Student: The target is a DUF4288 domain-containing protein from Streptomyces: MPSSEEDVTGAPYIAIVLMESSSDSAEYVPLYQEDIVLIHARDEDAARHAAEQRARRSESSFLNEDGQKITWRLKTIVDVQEAQDTDLTQDADLYSRHFRDYVAYEKFEPLLSGEEL

The starting nanobody, numbered sequentially along its chain, is: QVQLVESGGGSVQAGGSLRLSCAASGNIDSIYTLGWFRQAPGKEREGVAALHLLIKEKYYADSVKGRFTVSLDNAKNTVYLQMNSLKPEDTALYYCAAAASSRVPTQFSVDSYDYWGQGTQVTVSA

Co-folded model of the target and the binder:
């Protein structure tokens, strides 16, 4: 019988995926969704491609309350990093990024600025 | 573990109105989307309306444009579907559904919803 560990294909990567909403209406203000996605792939290029394809498969359209047709599309793949550990039954390091300007970060991040959506 | 219980279904003549209710209980803090689906005899279950609780956006299927409104009463943990200008084509079993993912449900896919009620019948006569 095959070992379950030998059946694992690829390495674990974390992809940061940005989705954007849009409309033909000039009054519509775009909304953005940042997804943190686990992808198994043989290398980083394969993981980026897989994340892009997965995001494009989730593109869709709806009507909002004002009757506008809202379309969600992939905006960009922000980053892809190999995760060091994906065992969620224990504490794990999945993704890291670095920056120096905290003031800019605080103004941008709605959860820190107190901004409501 | 989230439980959803629909009510408010019934019979009404074309042009009439009904309001459906869906009471949510259990671990409701983990829910980001509440939605309404319907299934007519011989047809696939289809999405009707949805409300994303974090971004406060409401979404509707083309078939109910301008006639149906989804809303939430946070105090009662109850989502409503106000159905106006009802047509015989609106006859269906209506389901409340909830999704634990914080992603916007970018489509009315049944697979995107984790919890379901048992449904309430709406019948619209000519």
């Amino acid at each position: 019988m095959p070992s379950s560990e030998e059946d694992v294909t690829g390495a674990p990567y974390i992809a940061i995926v940005l989705m954007e909403s849009s409309s033909d209406s000039a009054e519509y203000v775009p909304l953005y969704q940042e997804d943190i996605v686990l992808i198994h792939a043989r290398d980083e290029d394969a993981a980026r491609h897989a994340a892009e394809q997965r995001a494009r498969r989730s593109e869709s359209s709806f009507l909002n309350e004002d009757g506008q047709k809202i379309t969600w599309r992939l905006k960009t793949i922000v980053d892809v990093q190999e995760a060091q550990d994906t065992d969620l039954t224990q504490d794990a390091d999945l993704y890291s990024r670095h920056f120096r300007d905290y003031v800019a970060y605080e103004k941008f991040e709605p959860l820190l600025s107190g901004e409501e959506l | 573990q989230v439980q959803l219980v629909e009510s408010g279904g019934g019979s009404v003549q074309a042009g009439g109105s009904l309001r459906l209710s869906c009471a949510a209980s259990g671990n409701i803090d983990s829910i980001y989307t509440l939605g309404w689906f319907r299934q007519a005899p011989g047809k696939e279950r289809e999405g009707v309306a949805a409300l994303h609780l974090l971004i406060k956006e409401k979404y509707y299927a083309d078939s109910v444009k301008g006639r149906f409104t989804v809303s939430l009463d946070n105090a009662k943990n109850t989502v409503y579907l106000q159905m106006n200008s009802l047509k015989p084509e609106d006859t269906a079993l209506y389901y409340c559904a909830a999704a634990a993912s914080s992603r916007v449900p970018t489509q009315f896919s049944v697979d995107s919803y984790d919890y379901w009620g048992q449904g309430t019948q709406v019948t619209v006569s000519a």

Tutor: Every structure and binding outcome here is computed, and nothing is measured.

Student: Does the variant with Val104 to Pro and Thr106 to Ser bind less or more avidly than our starting template?

Tutor: Far less avidly, by prediction. In the template's CDR3 loop, both residues rest against target Trp72. Val104 makes a backbone hydrogen bond to target Gln33, and Thr106 hydrogen-bonds with target Ser58 and Ser60. The variant has no reliable placement. Proline lacks a backbone NH and restricts the loop, which may matter, but either substitution could be responsible.

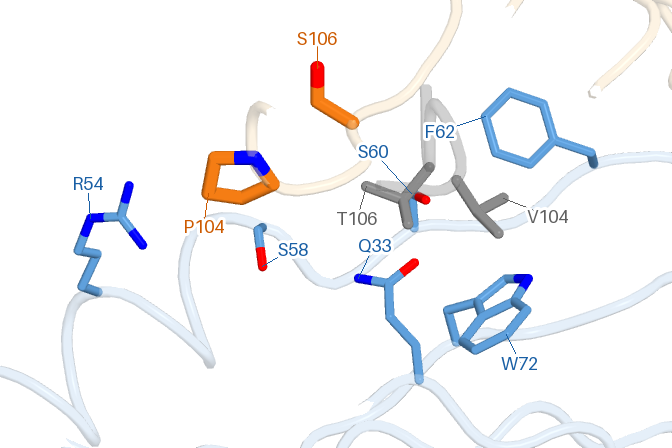
Val104 to Pro and Thr106 to Ser are laid onto the template's pose, with old side chains gray, new ones orange, and target residues, including Gln33, Ser60 and Trp72, blue. Throughout, dashed lines are the polar contacts of just the one model drawn; some don't hold up in repeat predictions, and the text doesn't count them.

Student: Would dropping Gln107 to Arg from the panel mean missing a better binder?

Tutor: No, predicted binding declines. Binder Gln107 only grazes target Ser60 and Phe62, yet with arginine the complex becomes uncertain. A long, charged side chain may be unwelcome beside that aromatic ring.

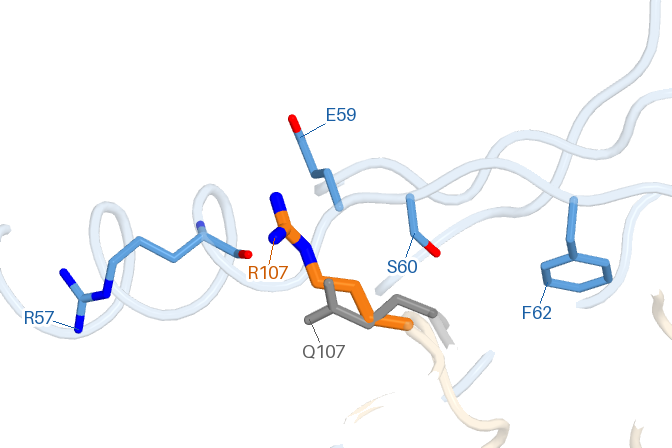
Gln107 to Arg is shown with target Arg57, Glu59, Ser60 and Phe62.

Student: What do Val104 to Tyr and Thr106 to Glu do to affinity?

Tutor: They sharply reduce predicted affinity, and no convincing pose emerges. Two compact residues that lie against target Trp72 give way to a bulky ring and a negative charge. Crowding or the cost of burying that charge could explain it.

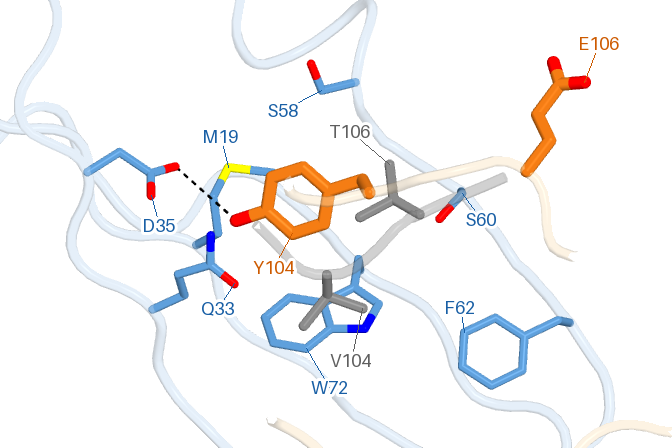
Val104 to Tyr and Thr106 to Glu are shown with target Gln33, Ser58, Ser60 and Trp72.

Student: With Arg103 to Ser and Thr106 to Leu, is binding weaker or stronger than the template's?

Tutor: Much stronger in the prediction, so this becomes the template. Binder Arg103 forms a salt bridge with target Asp35 but also sits near the positive target Arg54. Serine gives up both and hydrogen-bonds to target Gln33. Leu106 trades threonine's hydrogen bonds and contact with target Trp72 for packing against target Ser58.

Elsewhere, binder Tyr59 gains contact with target Asn64, while binder Pro105 gains packing on target Gln33 and a backbone hydrogen bond to target Ser60. Less repulsion and a better seated loop are plausible reasons, though neither substitution can take sole credit.

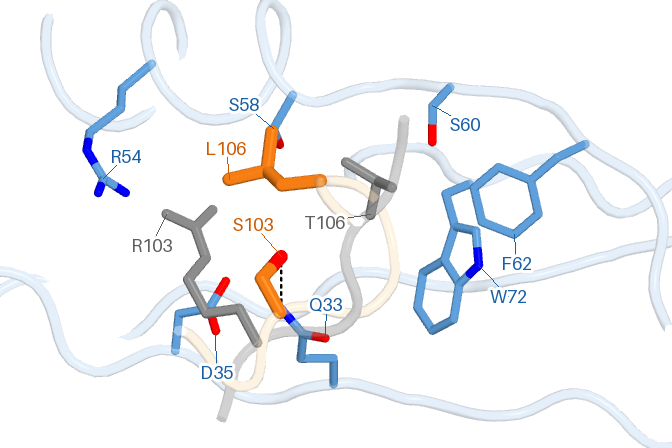
Arg103 to Ser and Thr106 to Leu are shown with target Gln33, Asp35, Arg54 and Ser58.

Student: If I leave out Phe108 to Trp, do I overlook a better binder?

Tutor: No, it is expected to bind less well. Either ring at this CDR3 position lies against target Phe62, so the contacts don't explain the decline. The larger indole may simply fit less comfortably.

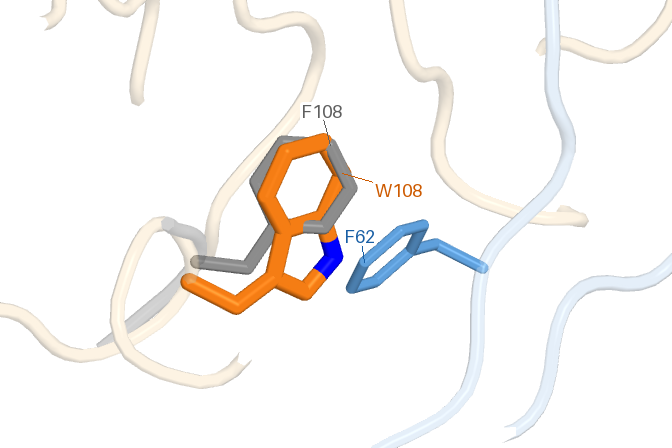
Phe108 to Trp is shown with target Phe62.

Student: How does Tyr59 to Leu affect affinity?

Tutor: Computed affinity falls steeply. Tyr59, in the binder's CDR2, leans on target Phe62 and Asn64, and the leucine variant cannot be placed with confidence. Hydrophobicity alone seems insufficient where tyrosine offers a flat ring and a polar tip.

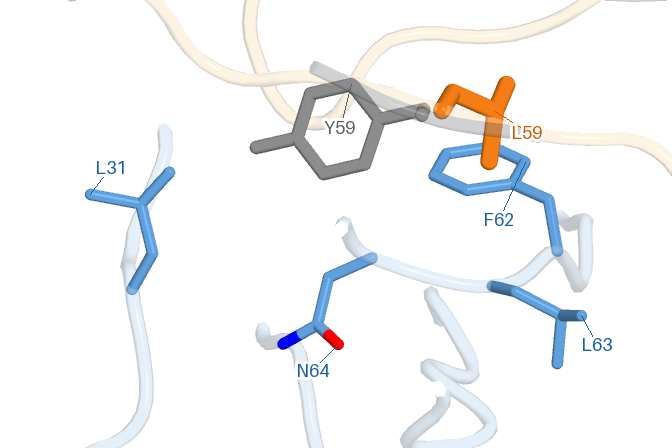
Tyr59 to Leu is laid onto the template's pose beside target Phe62, Leu63 and Asn64.

Student: Does the variant with Tyr59 to Trp and Val104 to Ile hold the target less or more tightly?

Tutor: Far less tightly, as modelled. Trp59 keeps the contact with target Phe62 but loses target Asn64. Ile104 retains valine's backbone bond to target Gln33 and contact with target Trp72, and adds packing on Gln33. Both side chains grow, and either might disturb a close fit.

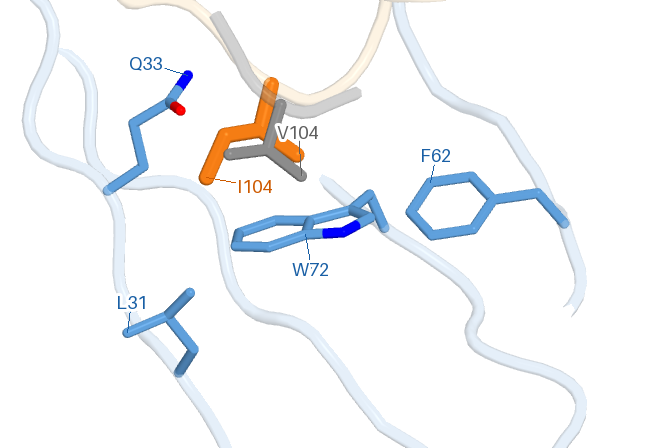
Val104 to Ile is shown with target Leu31, Gln33, Phe62 and Trp72.

Student: Suppose I drop Val104 to Thr. Am I losing a better binder?

Tutor: No, predicted binding is much weaker. Threonine keeps the backbone bond to target Gln33 and still meets target Trp72, so no lost contact accounts for it. It has nearly valine's shape, with a hydroxyl replacing a methyl, which suggests this spot needs a nonpolar surface.

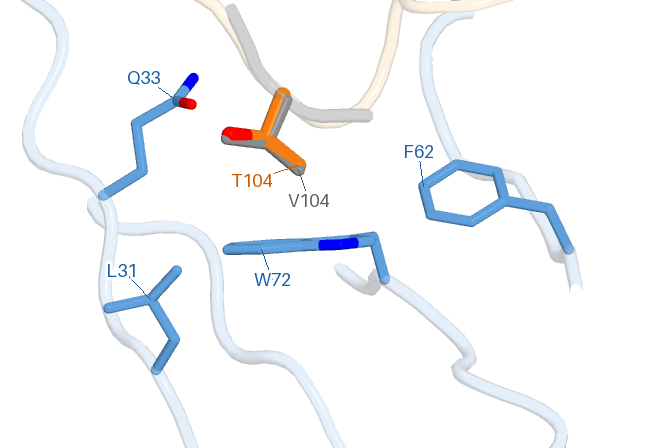
Val104 to Thr is shown with target Leu31, Gln33, Phe62 and Trp72.

Student: What happens to affinity with Ile55 to Leu and Ser103 to Arg?

Tutor: It is predicted to fall. Binder Ile55 brushes target Leu31 and Leu117, while leucine brushes only Leu31. Arg103 regains its salt bridge with target Asp35, but returns to the vicinity of target Arg54 and loses serine's hydrogen bond to target Gln33. That fits a preference for serine, although the substitution at 55 may contribute.

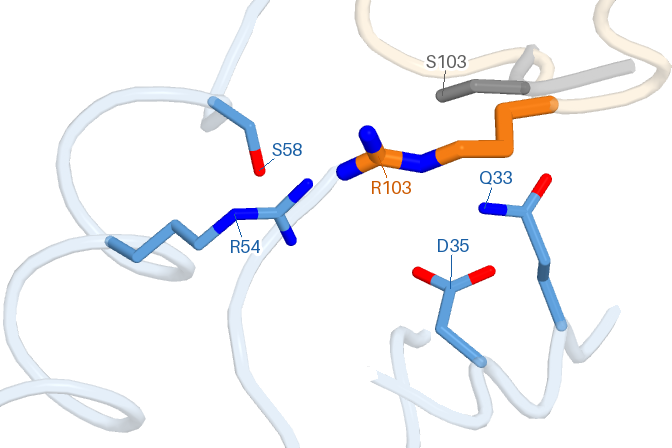
Ser103 to Arg is shown with target Gln33, Asp35, Arg54 and Ser58.

Student: Do Ser102 to Pro and Phe108 to Ile make the nanobody bind less or more avidly?

Tutor: Much less avidly, according to the prediction. Binder position 102 still skims target Gln33, and 108 still meets target Phe62. The losses lie elsewhere: binder Lys58 loses its backbone bond with target Glu65, binder Tyr59 leaves target Asn64, and binder Pro105 leaves target Gln33. A stiffer loop or the missing ring may shift how the nanobody sits.

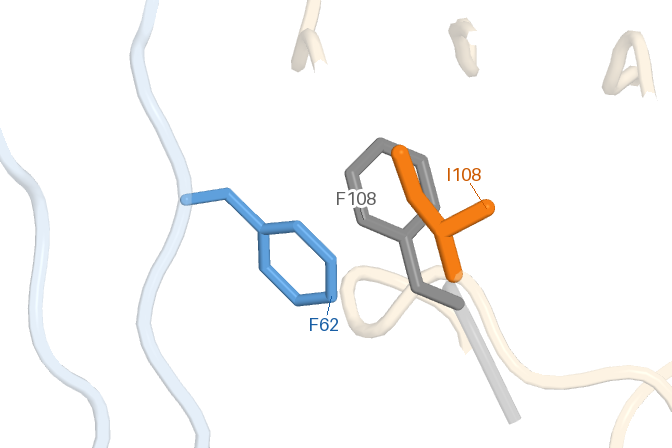
Phe108 to Ile is shown with target Phe62.

Student: Would skipping the variant with Lys56 to Gln and Tyr59 to Ile cost me a better binder?

Tutor: No, modelled binding drops heavily, with no dependable pose. Binder Lys56 has no steady contact to lose, whereas Tyr59 engages target Phe62 and Asn64. Given the leucine result, losing tyrosine is the likelier cause, though this pair doesn't isolate it.

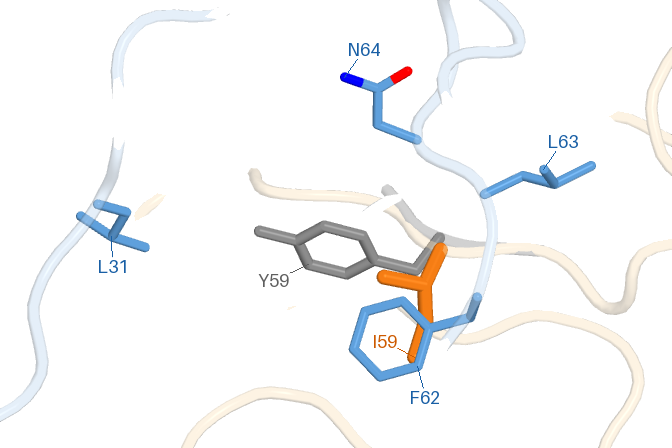
Tyr59 to Ile is laid onto the template's pose beside target Phe62, Leu63 and Asn64.

Student: What is the effect on affinity of Val104 to Pro with Ser112 to Gly?

Tutor: A large predicted loss. Binder Ser112 makes no lasting contact, while Val104 engages target Gln33 and Trp72. The variant's placement is uncertain, as with the earlier proline at 104. That points toward proline, though glycine could also loosen CDR3.

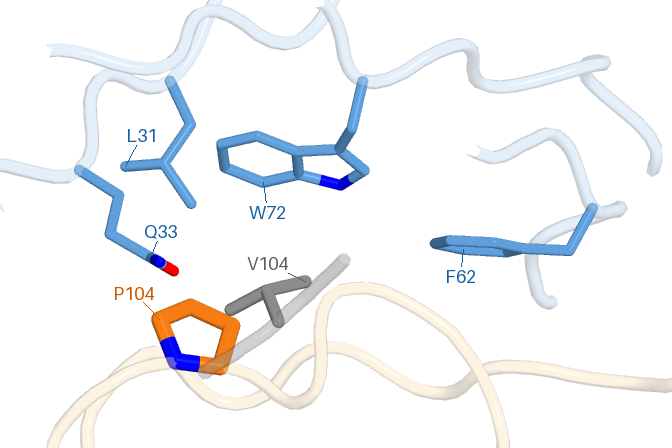
Val104 to Pro is shown with target Leu31, Gln33, Phe62 and Trp72.

Student: Does Phe108 to Val give weaker or stronger binding than the template?

Tutor: Far weaker, as computed. The binder's ring packs against target Phe62, and with valine no trustworthy pose remains. A short, branched side chain probably cannot supply the same reach or surface.

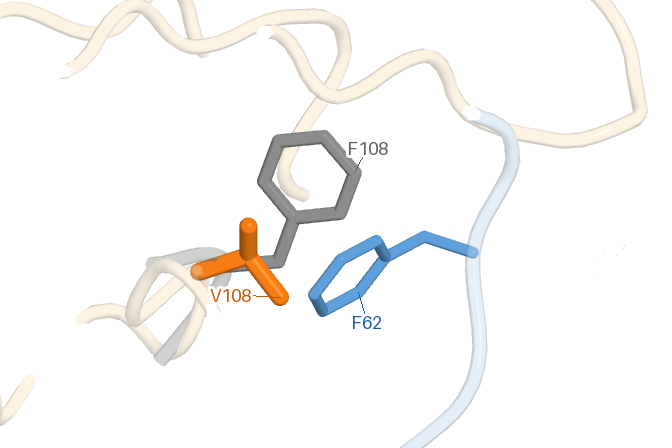
Phe108 to Val is laid onto the template's pose beside target Phe62.

Student: If I set aside Tyr59 to Arg with Val104 to Thr, do I miss an improvement?

Tutor: No, expected binding is far poorer and the pose is unresolved. The template sets tyrosine against target Phe62 and valine against target Trp72, and both replacements are more polar. Threonine alone is already very damaging, so arginine's share can't be judged.

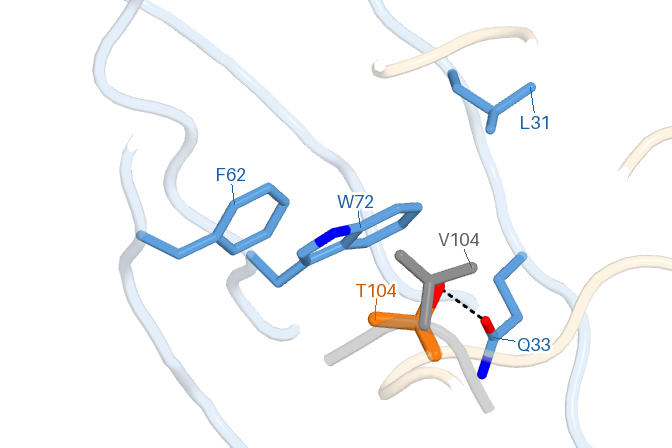
Val104 to Thr is shown with target Leu31, Gln33, Phe62 and Trp72.

Student: What does Leu106 to Ile do to affinity?

Tutor: It lowers the predicted affinity. Both isomers rest against target Ser58, so the contacts leave this unexplained. Branching closer to the backbone may suit the loop less well.

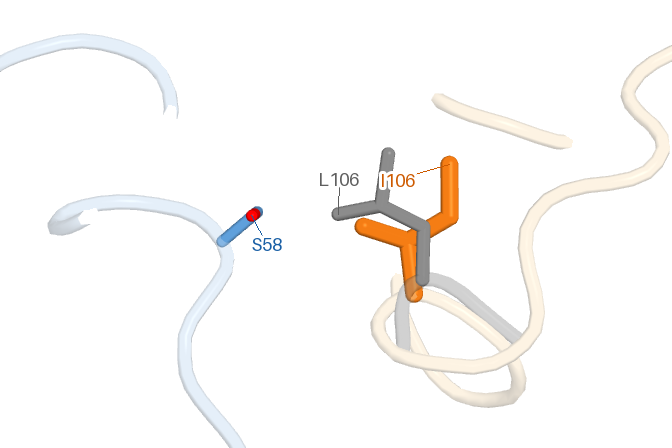
Leu106 to Ile is shown with target Ser58.

Student: Is binding less or more avid with Thr33 to Ile and Gln107 to Pro?

Tutor: Far less avid, by prediction. Binder position 33, in CDR1, has no stable target contact with either residue. Pro107 packs against target Phe62, which glutamine only grazes, but binder Tyr59 loses target Asn64. Proline may bend CDR3 unfavorably, or Ile33 may act indirectly.

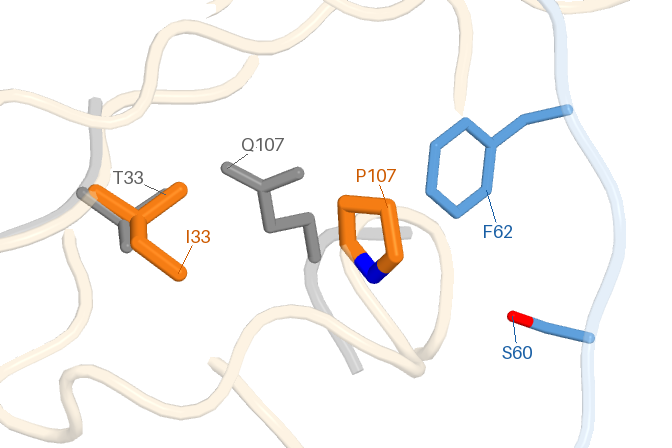
Gln107 to Pro and Thr33 to Ile are shown with target Ser60 and Phe62.

Student: Would dropping Gln107 to Ile mean missing a better binder?

Tutor: Yes, keep it: predicted binding improves, and it becomes the template. Isoleucine turns a glancing touch on target Phe62 into packing, and binder Pro105 gains contact with target Met19. A nonpolar side chain plausibly suits that ring, and isoleucine provides one without proline's backbone constraint.

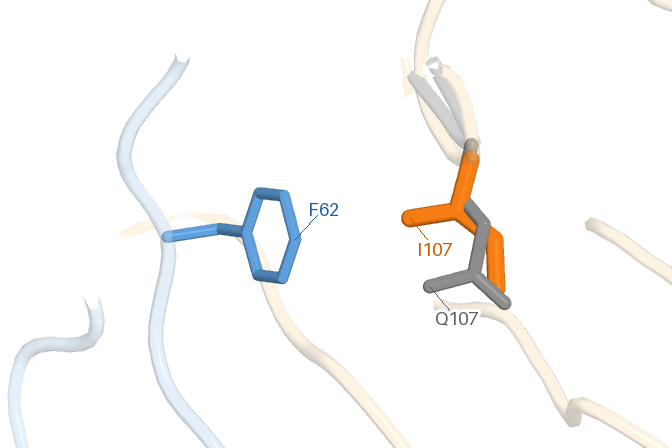
Gln107 to Ile is shown with target Phe62.

Student: How does Ile107 to Ser change affinity?

Tutor: It greatly reduces modelled affinity, so isoleucine stays. Serine loses the packing on target Phe62, and binder Tyr59 loses target Asn64. Binder Ile55 and Tyr60 gain contacts with target Leu31 and Asn64, respectively, and binder Lys58 gains a salt bridge with target Glu65. These apparently cannot make up for the losses.

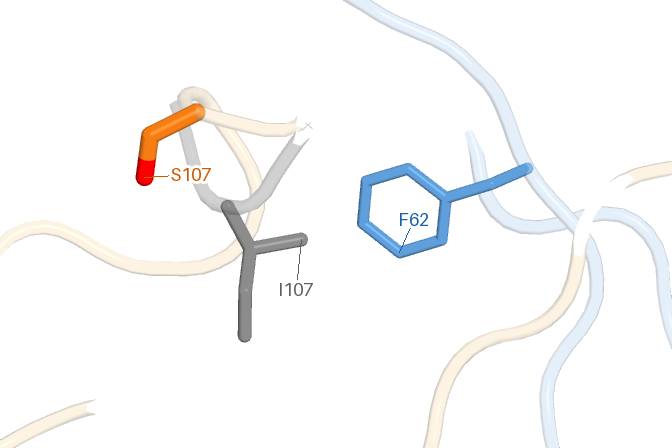
Ile107 to Ser is shown with target Phe62.

Student: Which design comes out best overall?

Tutor: The one carrying Arg103 to Ser, Thr106 to Leu and Gln107 to Ile. It is predicted to bind far better than the starting nanobody, with a confidently modelled interface.

Its sequence is: QVQLVESGGGSVQAGGSLRLSCAASGNIDSIYTLGWFRQAPGKEREGVAALHLLIKEKYYADSVKGRFTVSLDNAKNTVYLQMNSLKPEDTALYYCAAAASSSVPLIFSVDSYDYWGQGTQVTVSA

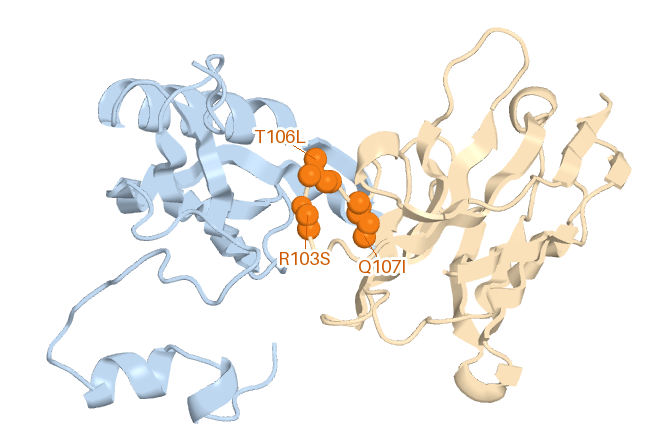
The whole final complex is shown with the target pale blue, the binder pale orange, and the substituted Ser103, Leu106 and Ile107 side chains as orange spheres.

Student: What does this target want from a binder?

Tutor: The predictions favor surrounding target Phe62 with the binder's Tyr59, Ile107 and Phe108, two aromatic rings and a branched hydrophobic group. A second patch, around target Trp72, takes the binder's compact, nonpolar Val104 and Pro105, whose backbones hydrogen-bond to target Gln33 and Ser60. Beside them, the favored combination is a small, neutral serine at 103, bonding to target Gln33, and leucine at 106 against target Ser58.

Binder Lys58 and Tyr60 pair their backbones with target Glu65 and Leu63, and binder Asp62 forms a salt bridge with target Lys69. Like Pro105, these binder residues are never substituted, so their side-chain preferences remain open.

The predictions argue against polarity at 104, serine or arginine at 107, isoleucine at 106, and replacing the rings at 59 or 108. Proline or extra bulk at 104, proline at 107 and arginine at 103 also look unfavorable, though that evidence comes from paired substitutions. Overall, they favor closely fitted nonpolar packing and preserved backbone hydrogen bonds over additional salt bridges.